# Mutations in a helical minibinder against a Paenibacillus Rrf2 family regulator

The binder covers a surface of the Rrf2 family transcriptional regulator from Paenibacillus formed mainly by two loops and a neighboring helix. One loop carries a tyrosine and two aspartates, and the other a valine and a leucine between glycines. All structures and binding outcomes here are computed predictions, not assay results.

Target sequence: MFCNSQFSVAVHMLAFIAKDQYDQVTSEQMAESVNTNPVVIRRILCRLARGNLVVSQPGVLGGTKLSRPAEQITLLDVYRVIEGCGAYSLHRSQPNETCTVGRNIVPVIDGIMQEAEAVIKDRLSRYTIADVLKQVLVLPQ

Starting binder, 84 residues: MSKASREFDAALKEFKKRMKAEIKQAEKDQDVEPAYALMRKFRKKFRRFLKKGLSKKQAKALAKDWKRVRKRLHKARRRIEAQQ

Modelled complex:
Amino acid sequence: MFCNSQFSVAVHMLAFIAKDQYDQVTSEQMAESVNTNPVVIRRILCRLARGNLVVSQPGVLGGTKLSRPAEQITLLDVYRVIEGCGAYSLHRSQPNETCTVGRNIVPVIDGIMQEAEAVIKDRLSRYTIADVLKQVLVLPQ
Amino acid sequence: MSKASREFDAALKEFKKRMKAEIKQAEKDQDVEPAYALMRKFRKKFRRFLKKGLSKKQAKALAKDWKRVRKRLHKARRRIEAQQ
């Protein structure tokens, strides 16, 4: 989340799809709006589809829709799909267990970061894709 | 060439003709909904042809013409929205 833009781009894509009332949205249309490579869009779409936030139909006749109304998709739903098990990283290998600090540091940091992440999750659960779209549409054009 | 193949070729020709007219009318009326409704009807029709099978040549023609029409309709919609 803090180290990359995948969450914010996913929210952008879902709001863009939610705004379209006429047709299924293509990855090219989303890439144009986000101003990024269609490959990036398709990678995020795969994650969103696996998380049941979008339904994609393959082929030239296909496109993407939301799996349910935008009012029923929270930013927490998007966070869970994009960030997986968490938005932070711990030590890549086990620290030295013969060291007092090394033995216990990872569970201590993890506990603190879990508390911080819980606050983020609570806040994100209060906003839907419909809320984001509404705020986007009231800003100056 | 088979009856099914002739029916697909006729449907593709009709799609291009009717969508061109509907997009032109949408610009006059400042309303794209009839053009998108027509496109959705043709999407259903072409999905039935795809399910029954198309030659490589027919599949390529469908892909080319569908993308072209979809792009033209999208551009017309953006022009209409920009005028509002």

Target residues are always labeled as such; all other residues, and all mutations, belong to the binder, which docks through helices 2 and 3. Each design carries mutations chosen by a script and is compared with its parent, the best design up to that point.

1. L50T, W66I and H74T replace Leu50, which lies against target Leu61; Trp66, which covers target Val60 and Leu61 and hydrogen-bonds to the valine's backbone; and His74, which hydrogen-bonds to target Gln29. The design is a far poorer predicted binder and cannot be placed reliably on the target. The smaller side chains may leave the hydrophobic loop poorly covered.

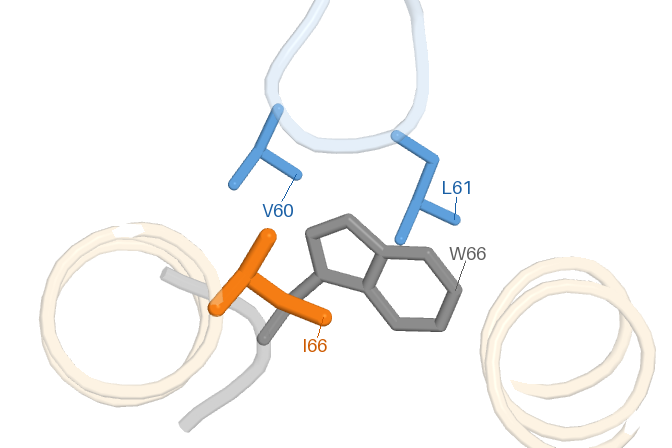
W66I beside target Val60 and Leu61, with the old side chain in gray, the new one in orange and target residues in blue. Here and below, any dashes link polar atoms that lie close in one sampled model; the text follows the consensus of the predictions, so the two can differ.

2. Y36W, R47L and A63Y alter Tyr36, which rests on target Tyr22 and Asp23; Arg47, which hydrogen-bonds to target Gln57; and Ala63, which meets target Val60. Together they are predicted to destabilize the complex greatly. No dependable binding mode emerges, so crowding by the two larger rings is only a possible cause.

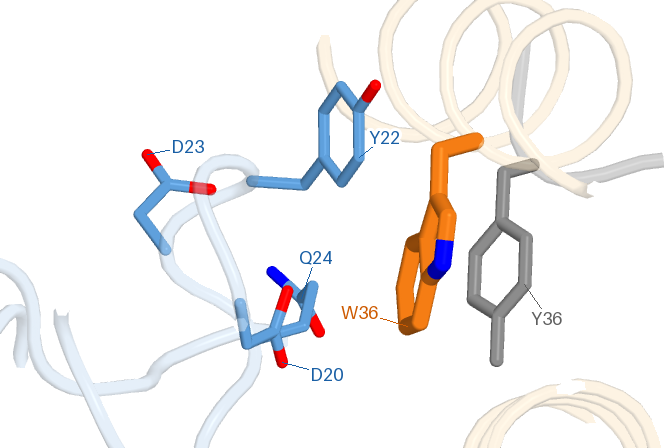
Y36W near target Tyr22, Asp23 and Gln24.

3. V32D and R77K change two residues that touch target Tyr22, with Arg77 also forming a salt bridge to target Asp20. The result is a poorer predicted binder. Asp32 only grazes target Gln21, Lys77 sits near the like-charged target Lys19, and Glu33 and Arg40 lose contact with target Tyr22. A carboxylate probably suits this acidic loop less well than valine, though neither mutation is tested alone.

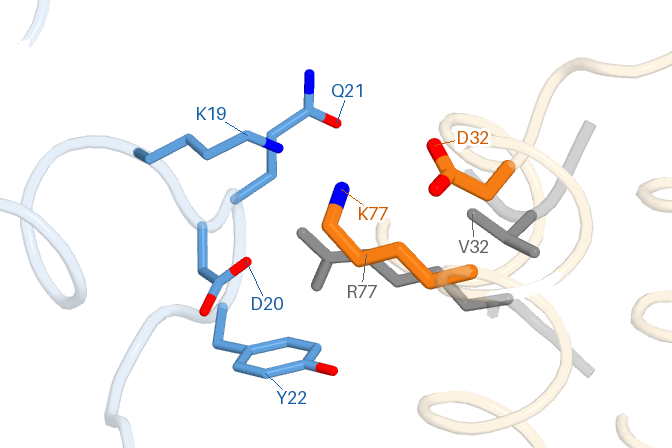
R77K and V32D with target Lys19, Asp20, Gln21 and Tyr22.

4. L50M, R70I and R77H come next. Leu50 touches target Leu61, and Arg77 target Asp20 and Tyr22. Arg70 pairs with target Asp23, lies against target Thr26 and hydrogen-bonds to the backbone of target Gln24, Val60 and Gly62. The set is predicted to destabilize the complex. The binder shifts: Met50 still meets target Leu61, but His77 keeps only target Tyr22 and Ile70 only target Gln24. Isoleucine's side chain cannot donate hydrogen bonds, so losing the link between the loops is a likely cost.

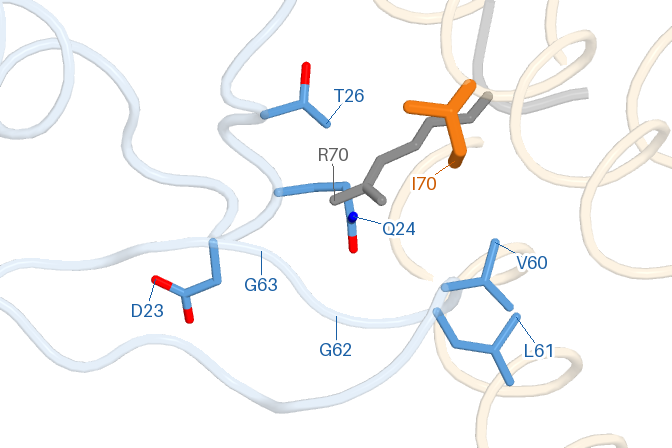
R70I among target Asp23, Gln24, Thr26, Val60 and Gly62.

5. R47F, L50Y and K67E replace the partners of target Gln57 and Leu61, along with Lys67, which has no persistent contact. Predicted binding is much poorer, and the binder's position is uncertain. Two new rings a helical turn apart might crowd the hydrophobic loop, but there are no reliable contacts to confirm this.

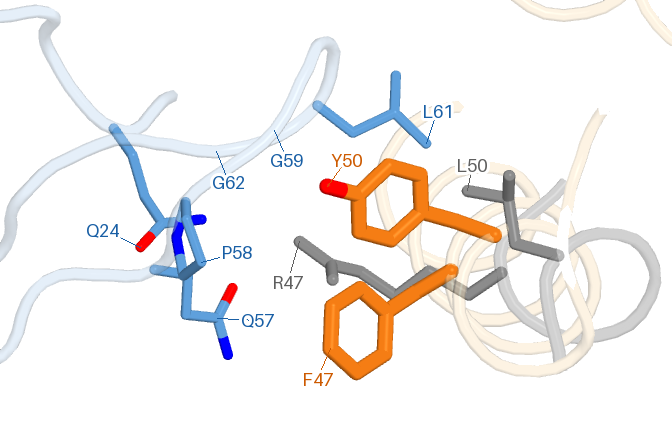
R47F and L50Y near target Gln57, Pro58 and Leu61.

6. R47Y and R77Q replace the arginine that hydrogen-bonds to target Gln57 and the one that pairs with target Asp20. This design is a better predicted binder and becomes the parent. Tyr47 lies against target Leu61, while Gln77 keeps contact with target Tyr22 without the salt bridge. Covering the leucine with a ring plausibly outweighs the lost polar contacts, although the two effects cannot be separated.

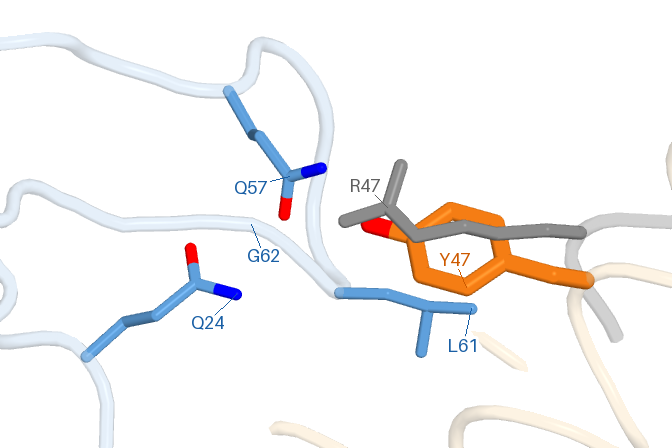
R47Y beside target Gln57 and Leu61.

7. S55T, H74Y and R78L change a loop serine with no lasting contact, the histidine bonded to target Gln29 and the arginine paired with target Glu32. They are predicted to stabilize the complex and are carried forward. Tyr74 rests on target Gln29, Leu78 only brushes target Glu32, and Tyr47 gains contact with target Gln57. A broader ring against the target helix may help, but the gain belongs to the set.

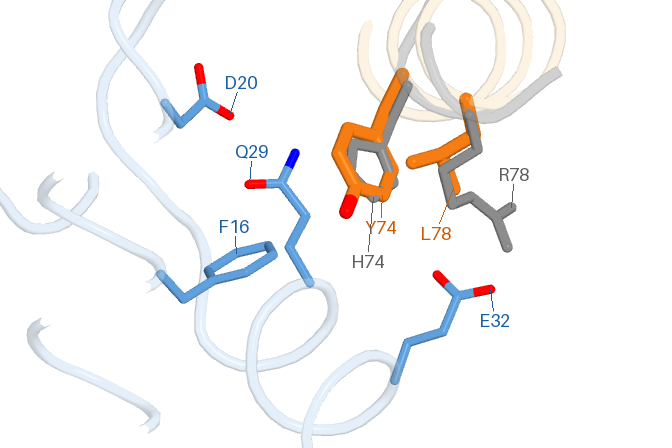
H74Y and R78L with target Phe16, Gln29 and Glu32.

8. V32L and E33D alter two neighbors of target Tyr22, F46L a residue at the edge of target Leu61, and Y74N the ring on target Gln29. The complex is predicted to be strongly destabilized, with no trustworthy docking arrangement. Reshaping the site around the target tyrosine and removing the ring at 74 could both contribute.

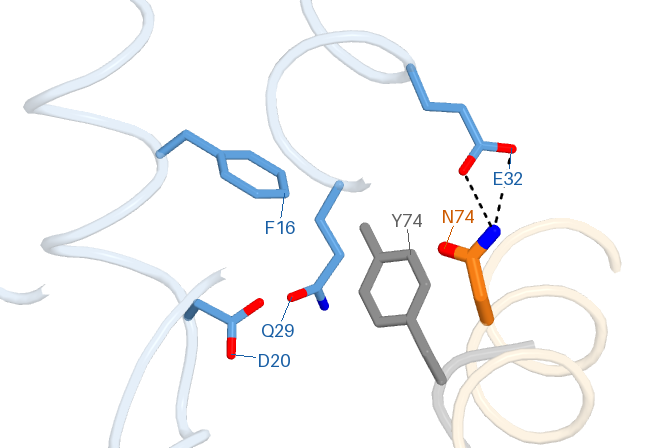
Y74N near target Phe16, Gln29 and Glu32.

9. E33M and Y36K change residues touching target Tyr22, while L62A and K67R change residues that, in this parent, touch target Leu61 and Val60, respectively. A much poorer predicted binder results. Its placement is unresolved, perhaps because losing the Tyr36 ring and shortening Leu62 thin the packing on both loops at once.

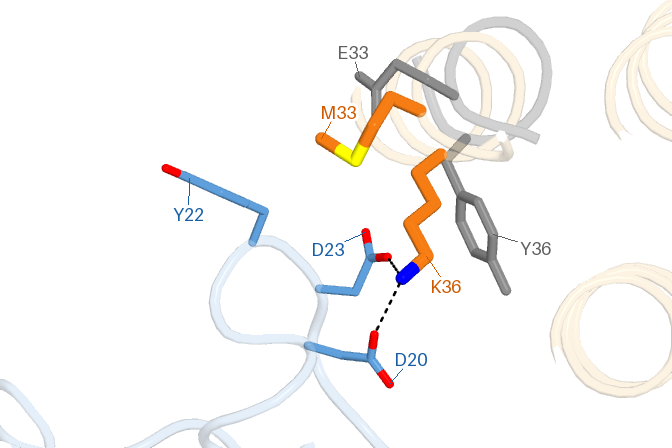
Y36K and E33M beside target Asp20, Tyr22 and Asp23.

10. R43Q and A63Y replace Arg43, which pairs with target Asp23 and hydrogen-bonds to the backbone of target Leu61, and Ala63, next to target Val60. The pair is predicted to destabilize the complex severely. Gln43 keeps the backbone bond and Tyr63 still meets target Val60, but target Asp23 loses both salt bridges, from positions 43 and 70, and its contact with Tyr36. The missing charge, the added bulk or both probably disturb this network.

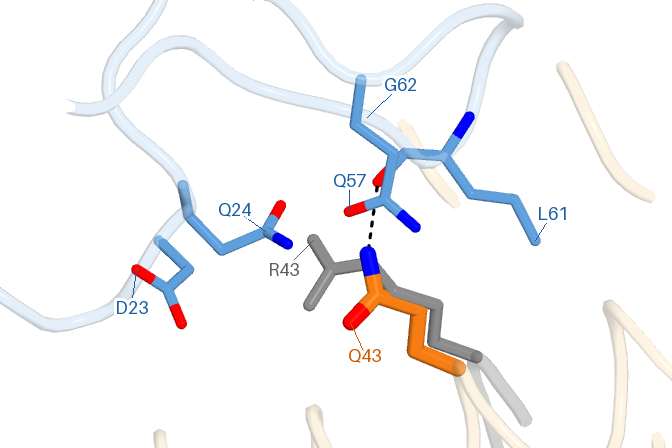
R43Q with target Asp23, Gln24 and Leu61.

11. K17R, R18E and E27L lie in helix 1, where none of the original residues holds a contact with the target. Predicted binding is essentially unchanged, and the parent is retained. The new residues also stay off the interface, which presumably explains why even a charge reversal is tolerated.

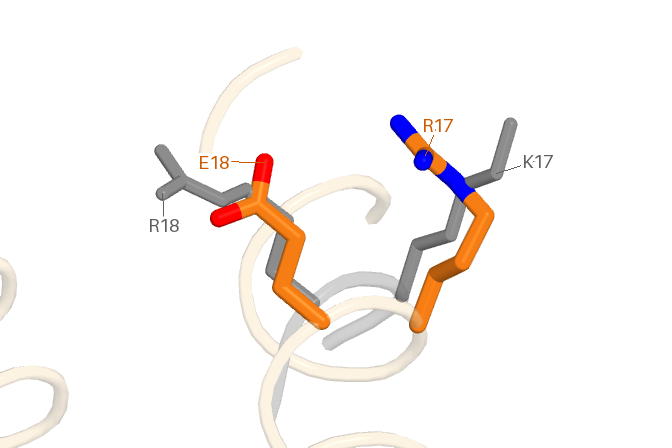
K17R and R18E, with no target residue near enough to draw.

12. R70K, Y74R and Q77R replace the arginine spanning both target loops, the ring on target Gln29 and the glutamine on target Tyr22. The design is a far poorer predicted binder. Arg77 regains the salt bridge to target Asp20 and Lys70 keeps the one to target Asp23, but the backbone bonds to target Val60 and Gly62 disappear, and Arg74 makes only glancing contacts. Charge alone seems insufficient at 70, since lysine lacks arginine's spread of hydrogen-bond donors, though the lost ring may matter too.

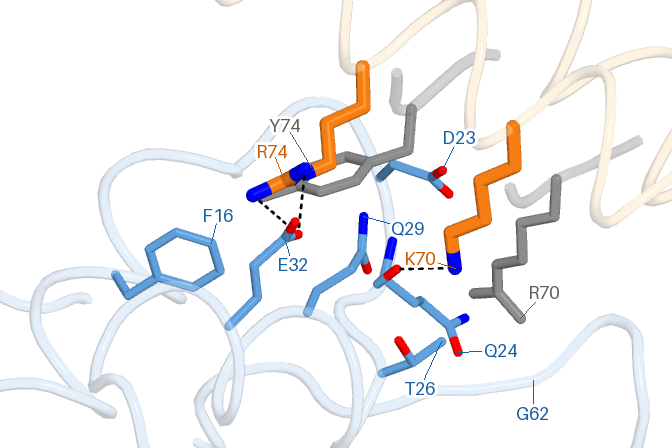
R70K and Y74R among target Phe16, Asp23, Gln24, Gln29 and Gly62.

13. V32F enlarges the valine against target Tyr22, and Y36I removes the ring lying on target Tyr22 and Asp23. A large destabilization of the complex is predicted, and no clear binding geometry remains. A ring at 32 apparently cannot stand in for the one at 36, or is itself too bulky.

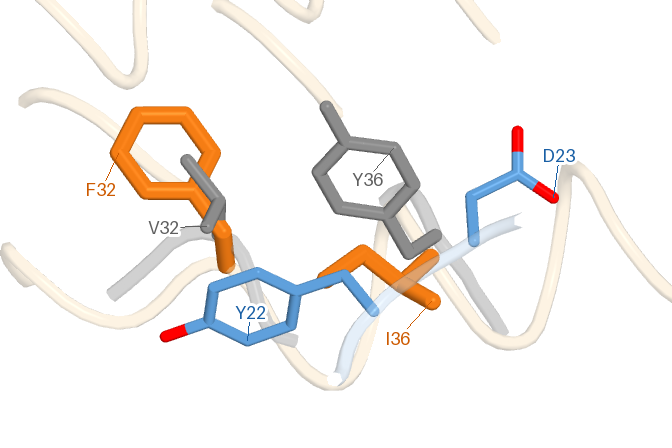
Y36I and V32F, overlaid on the parent's pose, with target Tyr22 and Asp23.

14. Q58N, K75R, Q77K and I80V all fall in helix 3, and of the four only Gln77 consistently touches the target, at target Tyr22. The design is a better predicted binder and becomes the parent. Lys77 keeps that contact and adds a salt bridge to target Asp20, the likeliest source of the gain because the other three remain off the interface. Lysine makes no such bridge alongside V32D in design 3, so its value appears to depend on its surroundings.

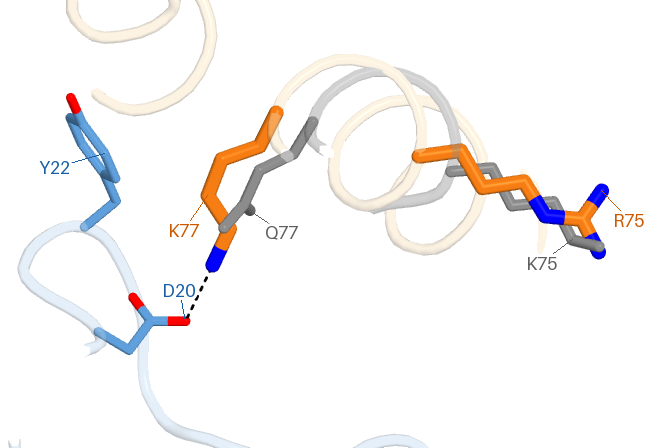
Q77K and K75R with target Asp20 and Tyr22.

15. E33A, Y47R, L50Q and Y74W alter Glu33 on target Tyr22, Tyr47 and Leu50 on target Leu61, and Tyr74 on target Gln29. In this parent Tyr47 also hydrogen-bonds to target Gln57. The mutations are predicted to destabilize the complex greatly, leaving the binder without a well-defined position. Placing two polar side chains around the target leucine is one plausible cause.

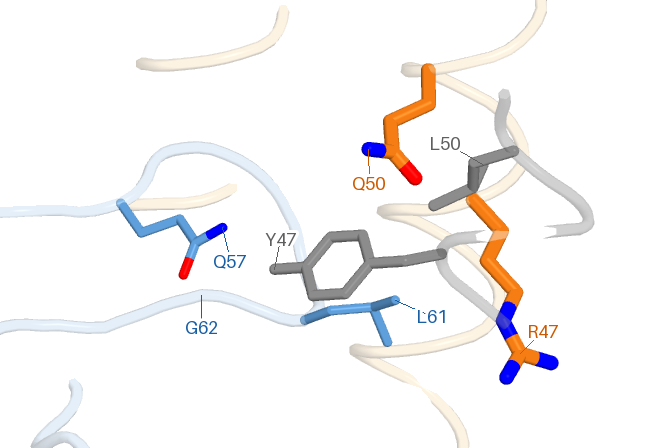
Y47R and L50Q, overlaid on the parent's pose, near target Gln57, Leu61 and Gly62.

16. R43G, Y47K and Y74F replace a salt-bridge partner of target Asp23, the tyrosine on target Gln57 and Leu61, and the tyrosine on target Gln29. This is a much poorer predicted binder. Gly43 and Lys47 scarcely reach target Leu61, whereas Phe74 sits against target Phe16 and Gln29. The loss therefore more likely arises at 43 and 47.

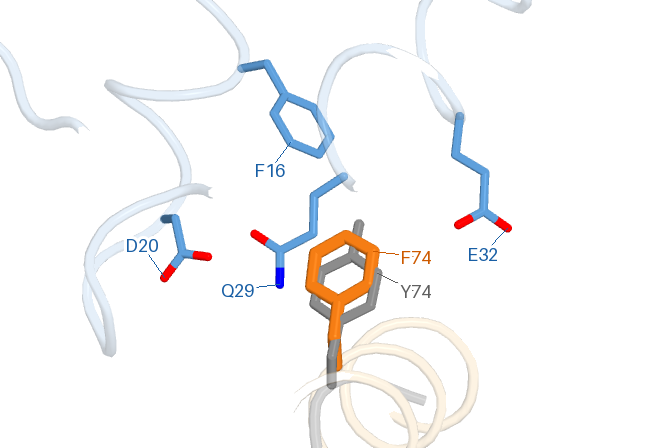
Y74F beside target Phe16 and Gln29.

17. E33N changes a residue resting on target Tyr22, and M39F one that only skims target Asp23. Predicted stability stays about level, and neither mutation is kept. Asn33 preserves the tyrosine contact, suggesting that charge is not essential there. Phe39 makes fuller contact with target Asp23 to no evident benefit, perhaps because a nonpolar ring offers a carboxylate little.

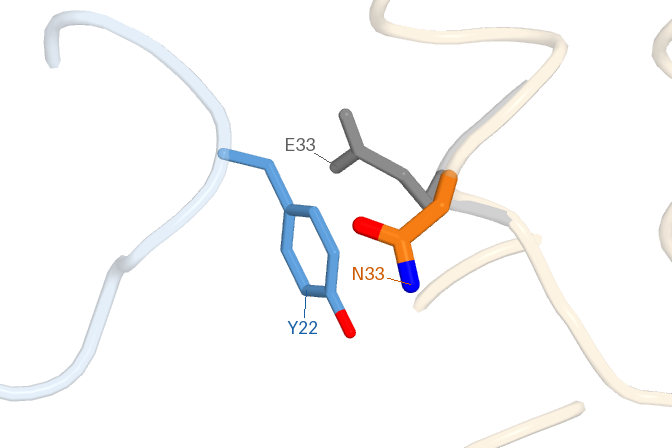
E33N next to target Tyr22.

18. Q30G and D31N change loop residues without persistent contacts, while Y47R and Y74W replace the tyrosine on target Gln57 and Leu61 and the one on target Gln29. The predicted complex is far less stable. Trp74 touches target Phe16 and Gln29, and Arg47 bonds to target Gln57 but leaves target Leu61. Losing that packing fits design 6 in reverse, although the tryptophan or the altered loop could share responsibility.

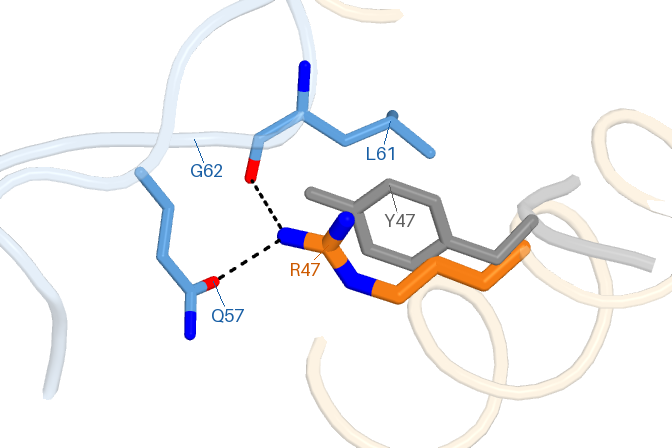
Y47R with target Gln57, Leu61 and Gly62.

19. W66K, K67I and Y74L replace Trp66 on target Val60 and Leu61, Lys67 on target Val60, and Tyr74 on target Gln29. The outcome is a far poorer predicted binder whose contacts cannot be assigned with confidence. Exchanging a broad indole for a charged chain probably suits the hydrophobic loop badly, though that change is not isolated.

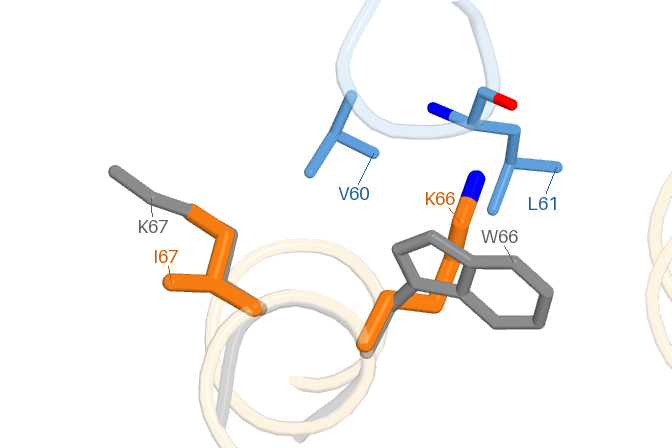
W66K and K67I, overlaid on the parent's pose, beside target Val60 and Leu61.

Design 14 is the best overall and a far better predicted binder than the start. It carries R47Y, S55T, Q58N, H74Y, K75R, R77K, R78L and I80V. Its interface is modeled with confidence and also includes a salt bridge between Glu81 and target Lys19.

Final binder: MSKASREFDAALKEFKKRMKAEIKQAEKDQDVEPAYALMRKFRKKFYRFLKKGLTKKNAKALAKDWKRVRKRLYRAKLRVEAQQ

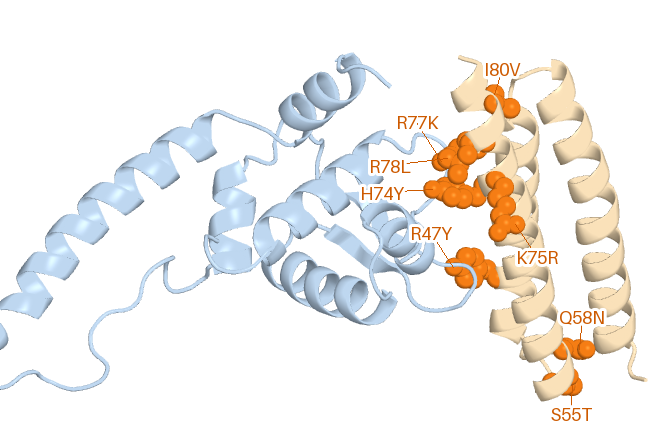
The final complex, with the target in pale blue, the binder in pale orange and side chains that differ from the start as orange spheres.

Because every design combines mutations, preferences at single positions are inferences. At the center of the interface, the predictions favor arginines at 43 and 70, which pair with target Asp23 while bonding to the backbone of the hydrophobic loop. Around target Val60 and Leu61, they favor aromatic and nonpolar cover from Tyr47, Leu50 and Trp66, with a small alanine at 63. Target Tyr22 is best served by Val32 and Tyr36, with Arg40 bonding to its backbone and Lys77 also reaching target Asp20. Tyrosine at 74 is the favored partner of target Gln29.

The predictions disfavor combinations that replace either central arginine, put small polar or charged residues around target Leu61, enlarge position 63, replace Tyr36 or bring an acid to 32. The tested changes in helix 1, like E33N with M39F, are tolerated but bring no predicted gain.